Designing an antibody against a bacterial SUI1 domain-containing protein

The target was a bacterial protein containing a SUI1 domain, and the binder was an antibody Fv. The structures and outcomes described here came from computer modelling and, however plausible, were not confirmed by experiment.

Target sequence: MNNSRLVWSSDGGDLRKKRAGGTSTVDESTLQLKVRRLTSGKGRTVIEITGLPRNKSWCKDLASQLKKGLGTGGAYKDDFIEIHGEKLEQVTSMLDDRSLKWKKTGG

Starting antibody: VH: QVQLPESGPRLVKPSETLSLTCSVSGESISSSYVFWTWIRQHPGKGLEWIGNINSGGNTWYSPSLKTRLTISIDTSKNQFYLRLNSATAADTAVYYCARGSPVLIGGILIGHIMDVWGQGTTVTVSS VL: DIVMTQSPLSLPVTPGEPASISCRSSQSLVNPFGVNRLDWYLQKPGQSPQLLIYLASNRFSGVPDRFSGSGSGTYFTLKISRVEAEDVGVYYCMQSRGRPLTFGQGTKVEIK

Numbering runs sequentially along each chain, without an antibody numbering scheme. The site took in the target's N-terminal stretch, a loop around Glu28, helical surfaces around Gln65 and Asp97, and the loop bearing Ser99 and Lys101. Each design was built on, and compared with, the best one so far, the incumbent.

The first design put serine in place of heavy-chain Asn58 and lysine in place of light-chain Arg37, for a predicted gain. Asparagine had rested against target Glu28, Ser29 and Lys101. The smaller serine lay against Glu28 and Ser99 and kept the hydrogen bond to the Ser99 backbone. Lysine, positive like arginine, preserved the salt bridge to target Asp97. The pose shifted, and heavy-chain Leu104 gained a backbone hydrogen bond with target Val7. Neither replacement could be credited alone, and both entered the incumbent.

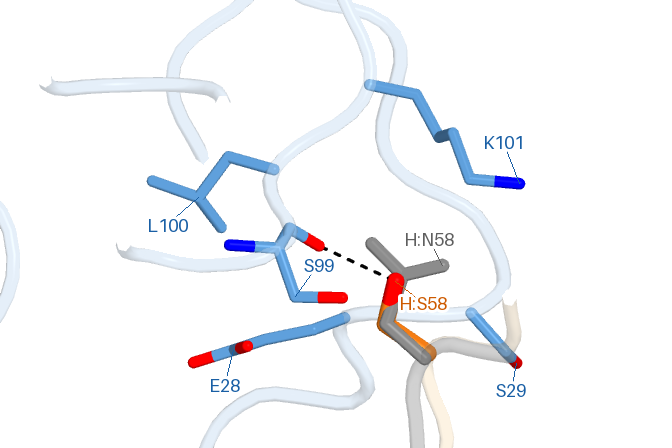
Serine in place of heavy-chain Asn58 near target Glu28, Ser99 and Lys101, with the old side chain gray, the new one orange and the target's residues blue. These views use one predicted model apiece and draw its polar contacts as dashes; the text goes by what most predictions agree on, which may be fewer bonds.

With leucine in place of heavy-chain Gly56 and arginine in place of light-chain Leu55, predicted affinity decreased sharply. Glycine had shared a backbone-to-backbone hydrogen bond with target Glu28. Leucine instead leaned on Glu28 and bonded through its backbone to target Ser29, while heavy-chain Asn54 and Ser58 lost their hold on Glu28. The light-chain position went from grazing target Leu6 to no lasting contact. Crowding at position 56 was a plausible cause, and the pair was dropped.

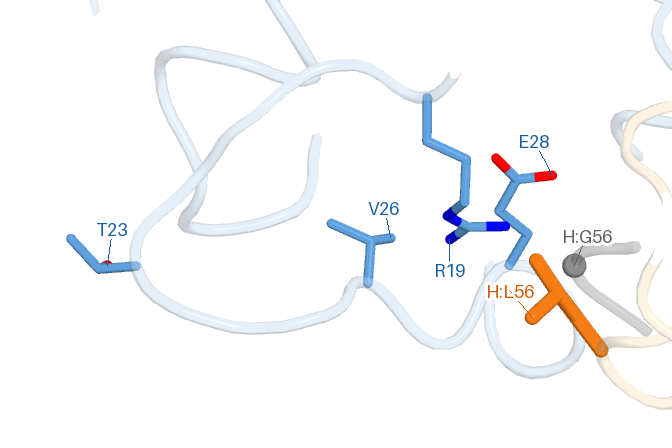
Leucine in place of heavy-chain Gly56, near target Val26 and Glu28.

Leucine in place of heavy-chain Ile105 left predicted affinity about the same. Isoleucine had touched target Arg5 and Leu6, and leucine touched only Leu6. The two isomers apparently served this hydrophobic contact equally well, and the incumbent stood.

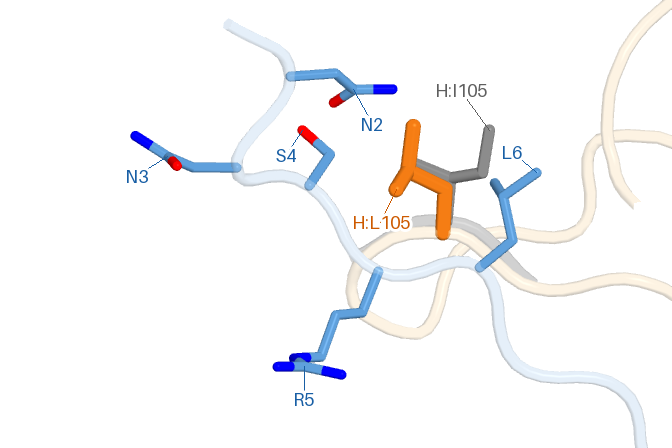
Leucine in place of heavy-chain Ile105, near target Arg5 and Leu6.

Next came alanine in place of heavy-chain Gly56 and isoleucine in place of heavy-chain Leu104, a much poorer predicted binder. Alanine touched target Glu28 but lacked glycine's backbone bond, and the neighbouring hydrogen bonds from Asn54 and Ser58 disappeared. Leu104 had bonded to the backbone of target Val7 and lain against Arg16, whereas isoleucine, branched nearer the backbone, only brushed target residues 4 to 6. Either replacement could have contributed, and neither was kept.

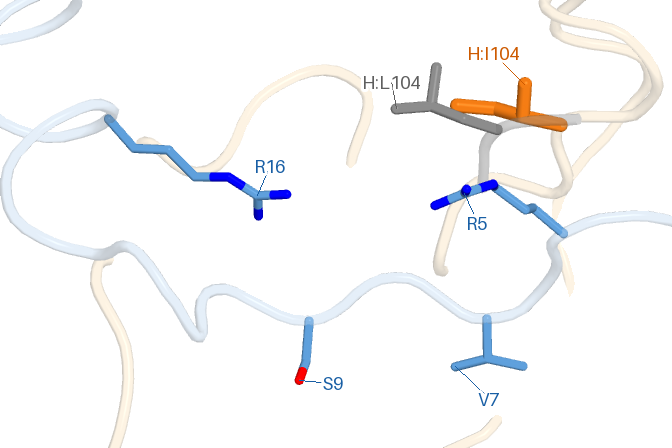
Isoleucine in place of heavy-chain Leu104, near target Val7 and Arg16.

The modelled interaction got stronger with phenylalanine in place of heavy-chain Trp60. Both rings lay against target Ser99 and Lys101, so the smaller one seemed sufficient. As the pose shifted, heavy-chain Tyr33 and the Gly107 backbone engaged target Gln65, although heavy-chain Phe35 eased off target Ser99 and the Leu104 backbone bond was lost. The benefit may have come from this reseating. This design became the incumbent.

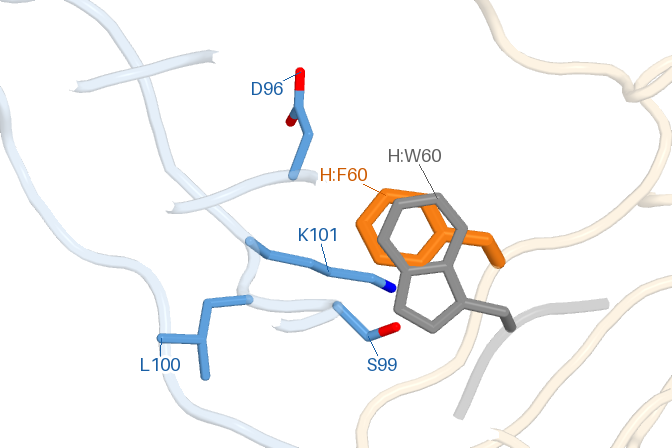
Phenylalanine in place of heavy-chain Trp60, beside target Ser99 and Lys101.

Methionine in place of heavy-chain Tyr33, with aspartate in place of heavy-chain Asn54, gave a large predicted loss. Tyrosine had hydrogen-bonded to target Asp61 and rested on Gln65 and Arg98, while asparagine had bonded to target Glu28. The new complex could not be placed reliably, so any explanation was tentative: methionine has no hydroxyl to offer Asp61, and aspartate might repel Glu28. Both were discarded.

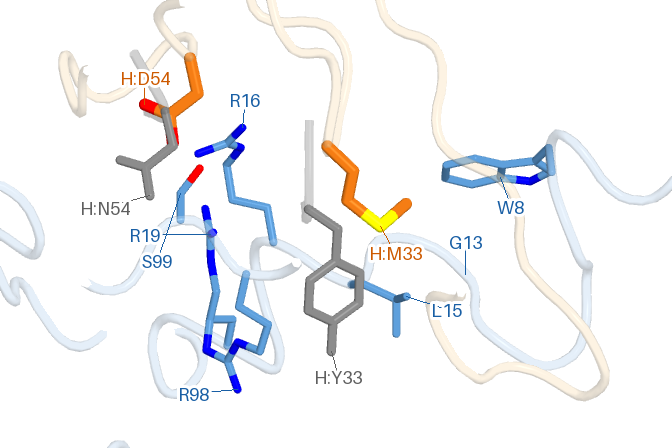
Methionine in place of heavy-chain Tyr33 and aspartate in place of heavy-chain Asn54, with target Arg16, Arg98 and Ser99.

Lysine in place of heavy-chain Ser101, with leucine in place of heavy-chain Ile105, made no appreciable predicted difference. The long lysine lay against target Trp8, which serine had hardly reached, and the contact at position 105 moved from target Arg5 to Leu6. The incumbent was retained.

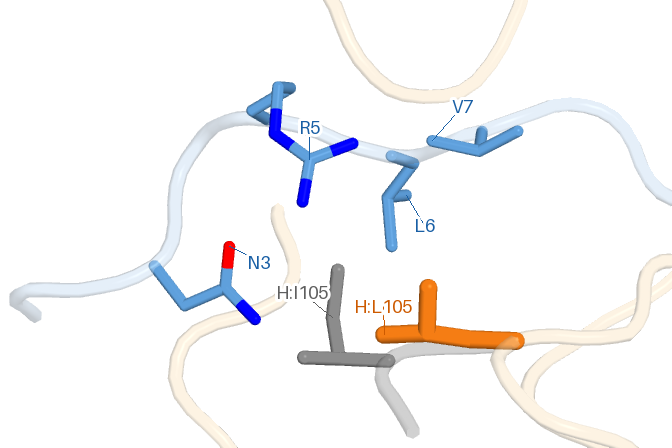
Leucine in place of heavy-chain Ile105, alongside target Arg5, Leu6 and Val7.

Tyrosine in place of heavy-chain Val34 was an equally good predicted binder. Neither side chain held a persistent contact with the target, which may be why the added bulk was tolerated. The pose moved and shed contacts with target Gln65 and Asp97, at no evident cost. Valine stayed.

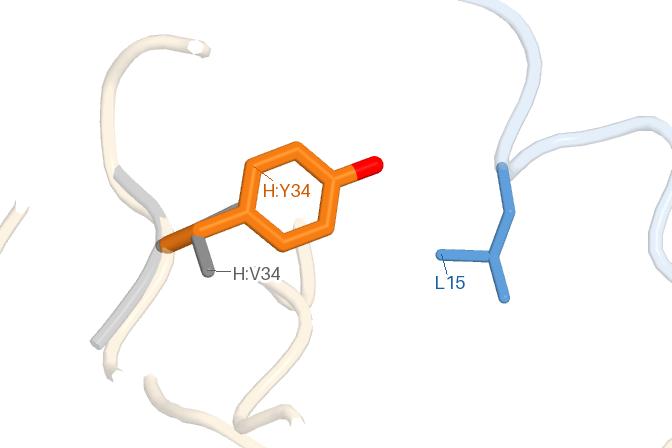
Tyrosine in place of heavy-chain Val34, with target Leu15 drawn and the old binder laid onto the new pose.

With glutamine in place of heavy-chain Leu109, the modelled interaction held steady. Leucine had nestled against target Asp97 and Arg98. Glutamine kept the Asp97 contact and hydrogen-bonded to its backbone, but left Arg98, and heavy-chain Gly107 lost its bond to target Gln65. The exchange seemed to balance out, and leucine remained.

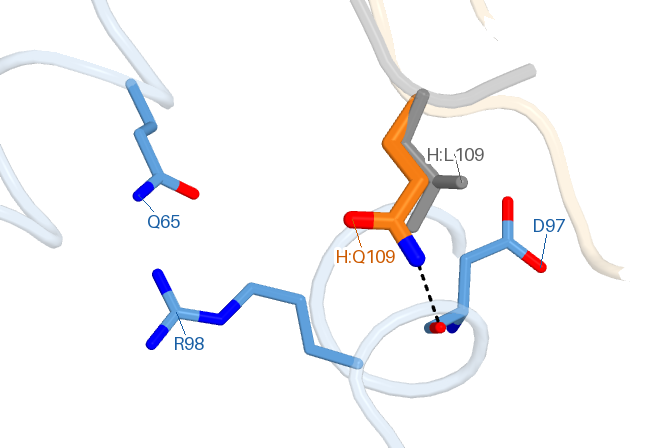
Glutamine in place of heavy-chain Leu109, near target Gln65, Asp97 and Arg98.

Glutamate in place of heavy-chain Ile108 and arginine in place of heavy-chain Leu109 lowered predicted affinity steeply. Isoleucine had covered target Lys68 and Gly69, and leucine target Asp97 and Arg98. In a shifted pose, glutamate formed a salt bridge with target Arg19 and arginine another with target Glu28, but heavy-chain Tyr33 lost its contacts with target Asp61, Gln65 and Arg98. The new charge pairs apparently could not repay the lost packing and hydrogen bond. The incumbent stood.

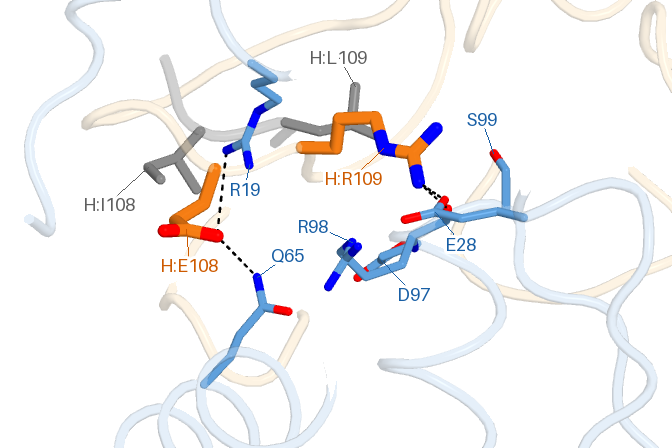
Glutamate in place of heavy-chain Ile108 and arginine in place of heavy-chain Leu109, with target Arg19, Glu28 and Arg98 and the old binder laid onto the new pose.

Leucine in place of heavy-chain Phe35 and valine in place of heavy-chain Ile108 increased predicted affinity. Position 35 only skimmed target Ser99 before and after, and valine covered target Lys68 and Gly69 as isoleucine had. Both replacements trimmed a side chain while keeping it hydrophobic, but the contacts did not explain the improvement. Both were carried forward.

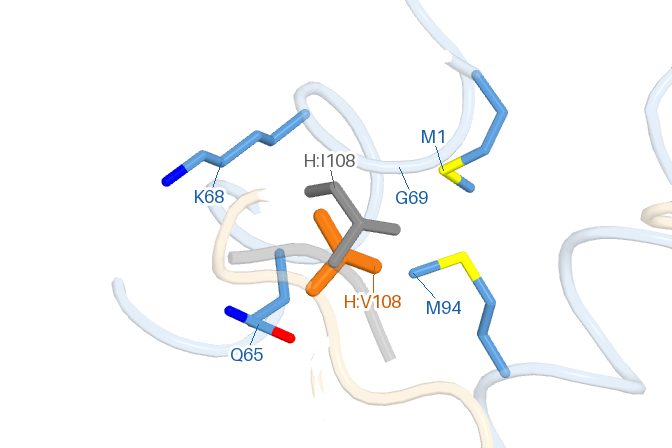
Valine in place of heavy-chain Ile108, beside target Lys68 and Gly69.

On this new incumbent, lysine in place of heavy-chain Ser101 and leucine in place of heavy-chain Ile105 brought neither a predicted gain nor a loss. Where serine had made no lasting contact, lysine touched target Trp8 and hydrogen-bonded to the backbones of Ser9 and Ser10. Leucine extended isoleucine's contact with target Leu6 to Met1 and Arg5. Perhaps this stretch was too flexible to reward extra contacts. The pair was set aside.

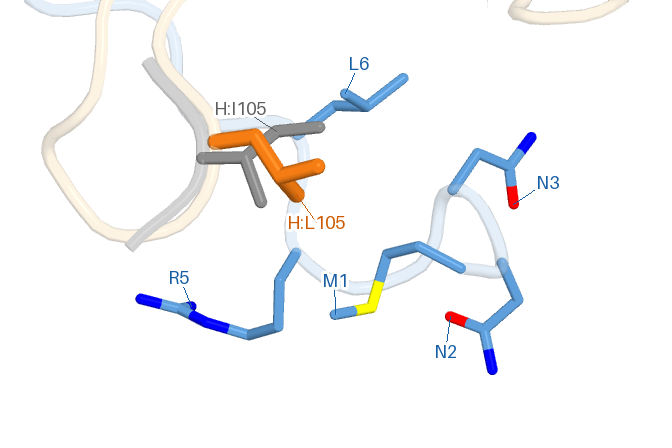
Leucine in place of heavy-chain Ile105, near target Met1, Arg5 and Leu6.

Valine in place of heavy-chain Gly56, with asparagine in place of heavy-chain Ser58, made the modelled interaction far weaker. Glycine's backbone bonds with target Glu28 and Ser29 gave way to simple contact with Glu28. Asparagine kept the bond to the target Ser99 backbone but lost serine's contact with Glu28. As with leucine and alanine at position 56, heavy-chain Asn54 let go of Glu28, suggesting that a side chain there obstructed the close approach of the loops. Neither replacement was kept.

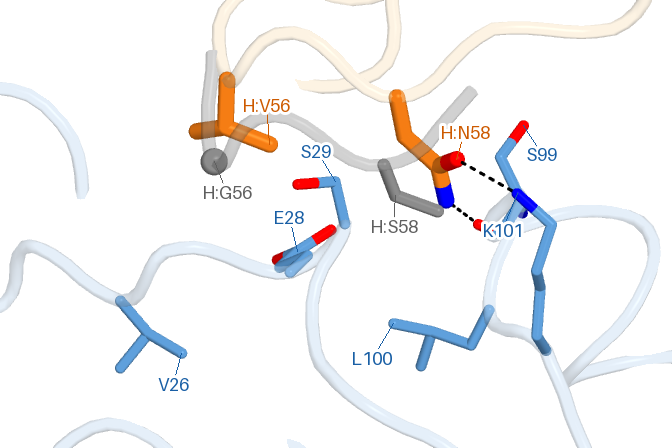
Valine in place of heavy-chain Gly56 and asparagine in place of heavy-chain Ser58, near target Glu28, Ser29 and Ser99.

Predicted affinity was essentially unchanged by tyrosine in place of heavy-chain Val34 and lysine in place of heavy-chain Ser101. The pose shifted, but neither position engaged the target consistently before or after, so lysine's earlier contacts looked dispensable. The incumbent remained.

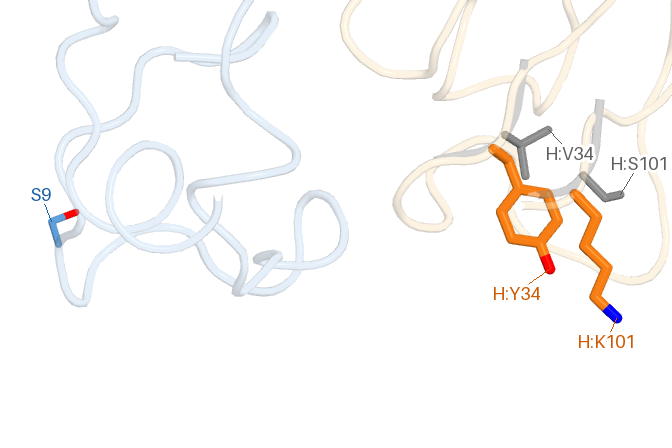
Tyrosine in place of heavy-chain Val34 and lysine in place of heavy-chain Ser101, with target Ser9.

The best design overall carried heavy-chain Leu35, Ser58, Phe60 and Val108 with light-chain Lys37. It was a far better predicted binder than the starting antibody, and its interface was modelled with confidence.

Final antibody: VH: QVQLPESGPRLVKPSETLSLTCSVSGESISSSYVLWTWIRQHPGKGLEWIGNINSGGSTFYSPSLKTRLTISIDTSKNQFYLRLNSATAADTAVYYCARGSPVLIGGVLIGHIMDVWGQGTTVTVSS VL: DIVMTQSPLSLPVTPGEPASISCRSSQSLVNPFGVNKLDWYLQKPGQSPQLLIYLASNRFSGVPDRFSGSGSGTYFTLKISRVEAEDVGVYYCMQSRGRPLTFGQGTKVEIK

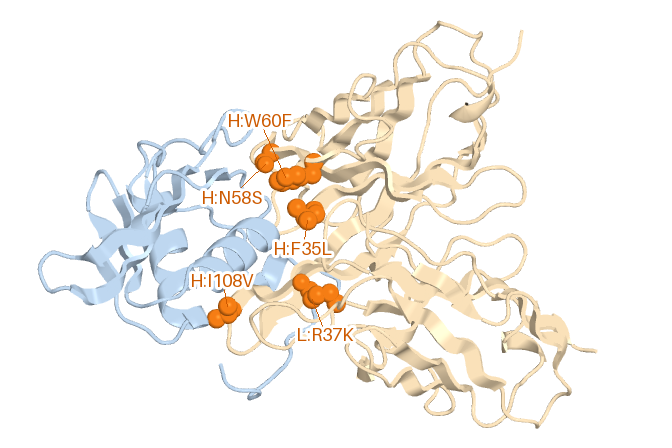
The whole final complex, with the target pale blue, the binder pale orange and the side chains that differ from the start as orange spheres.

The predictions favored a close fit to the target's Glu28 loop, with heavy-chain Gly56 pairing backbones and Asn54 donating a hydrogen bond. Beside target Ser99 and Lys101, they favored a small polar residue at heavy-chain 58 and phenylalanine over tryptophan at 60. Heavy-chain Tyr33 supplied a hydroxyl for target Asp61 and a ring for Arg98. A compact hydrophobic residue suited heavy-chain 108, over target Lys68 and Gly69, while 109 accepted leucine or glutamine. On the light chain, a positive charge at 37 met target Asp97, and Arg99 met target Asp96. Light-chain Pro32 and Phe33, never varied, covered the helical patch around target Gln90.

The replacements tried at heavy-chain 34, 101 and 105 made little predicted difference. The things to avoid, though each was tested only in combination, were a side chain at heavy-chain 56, the joint loss of Tyr33 and Asn54, and charges at both 108 and 109.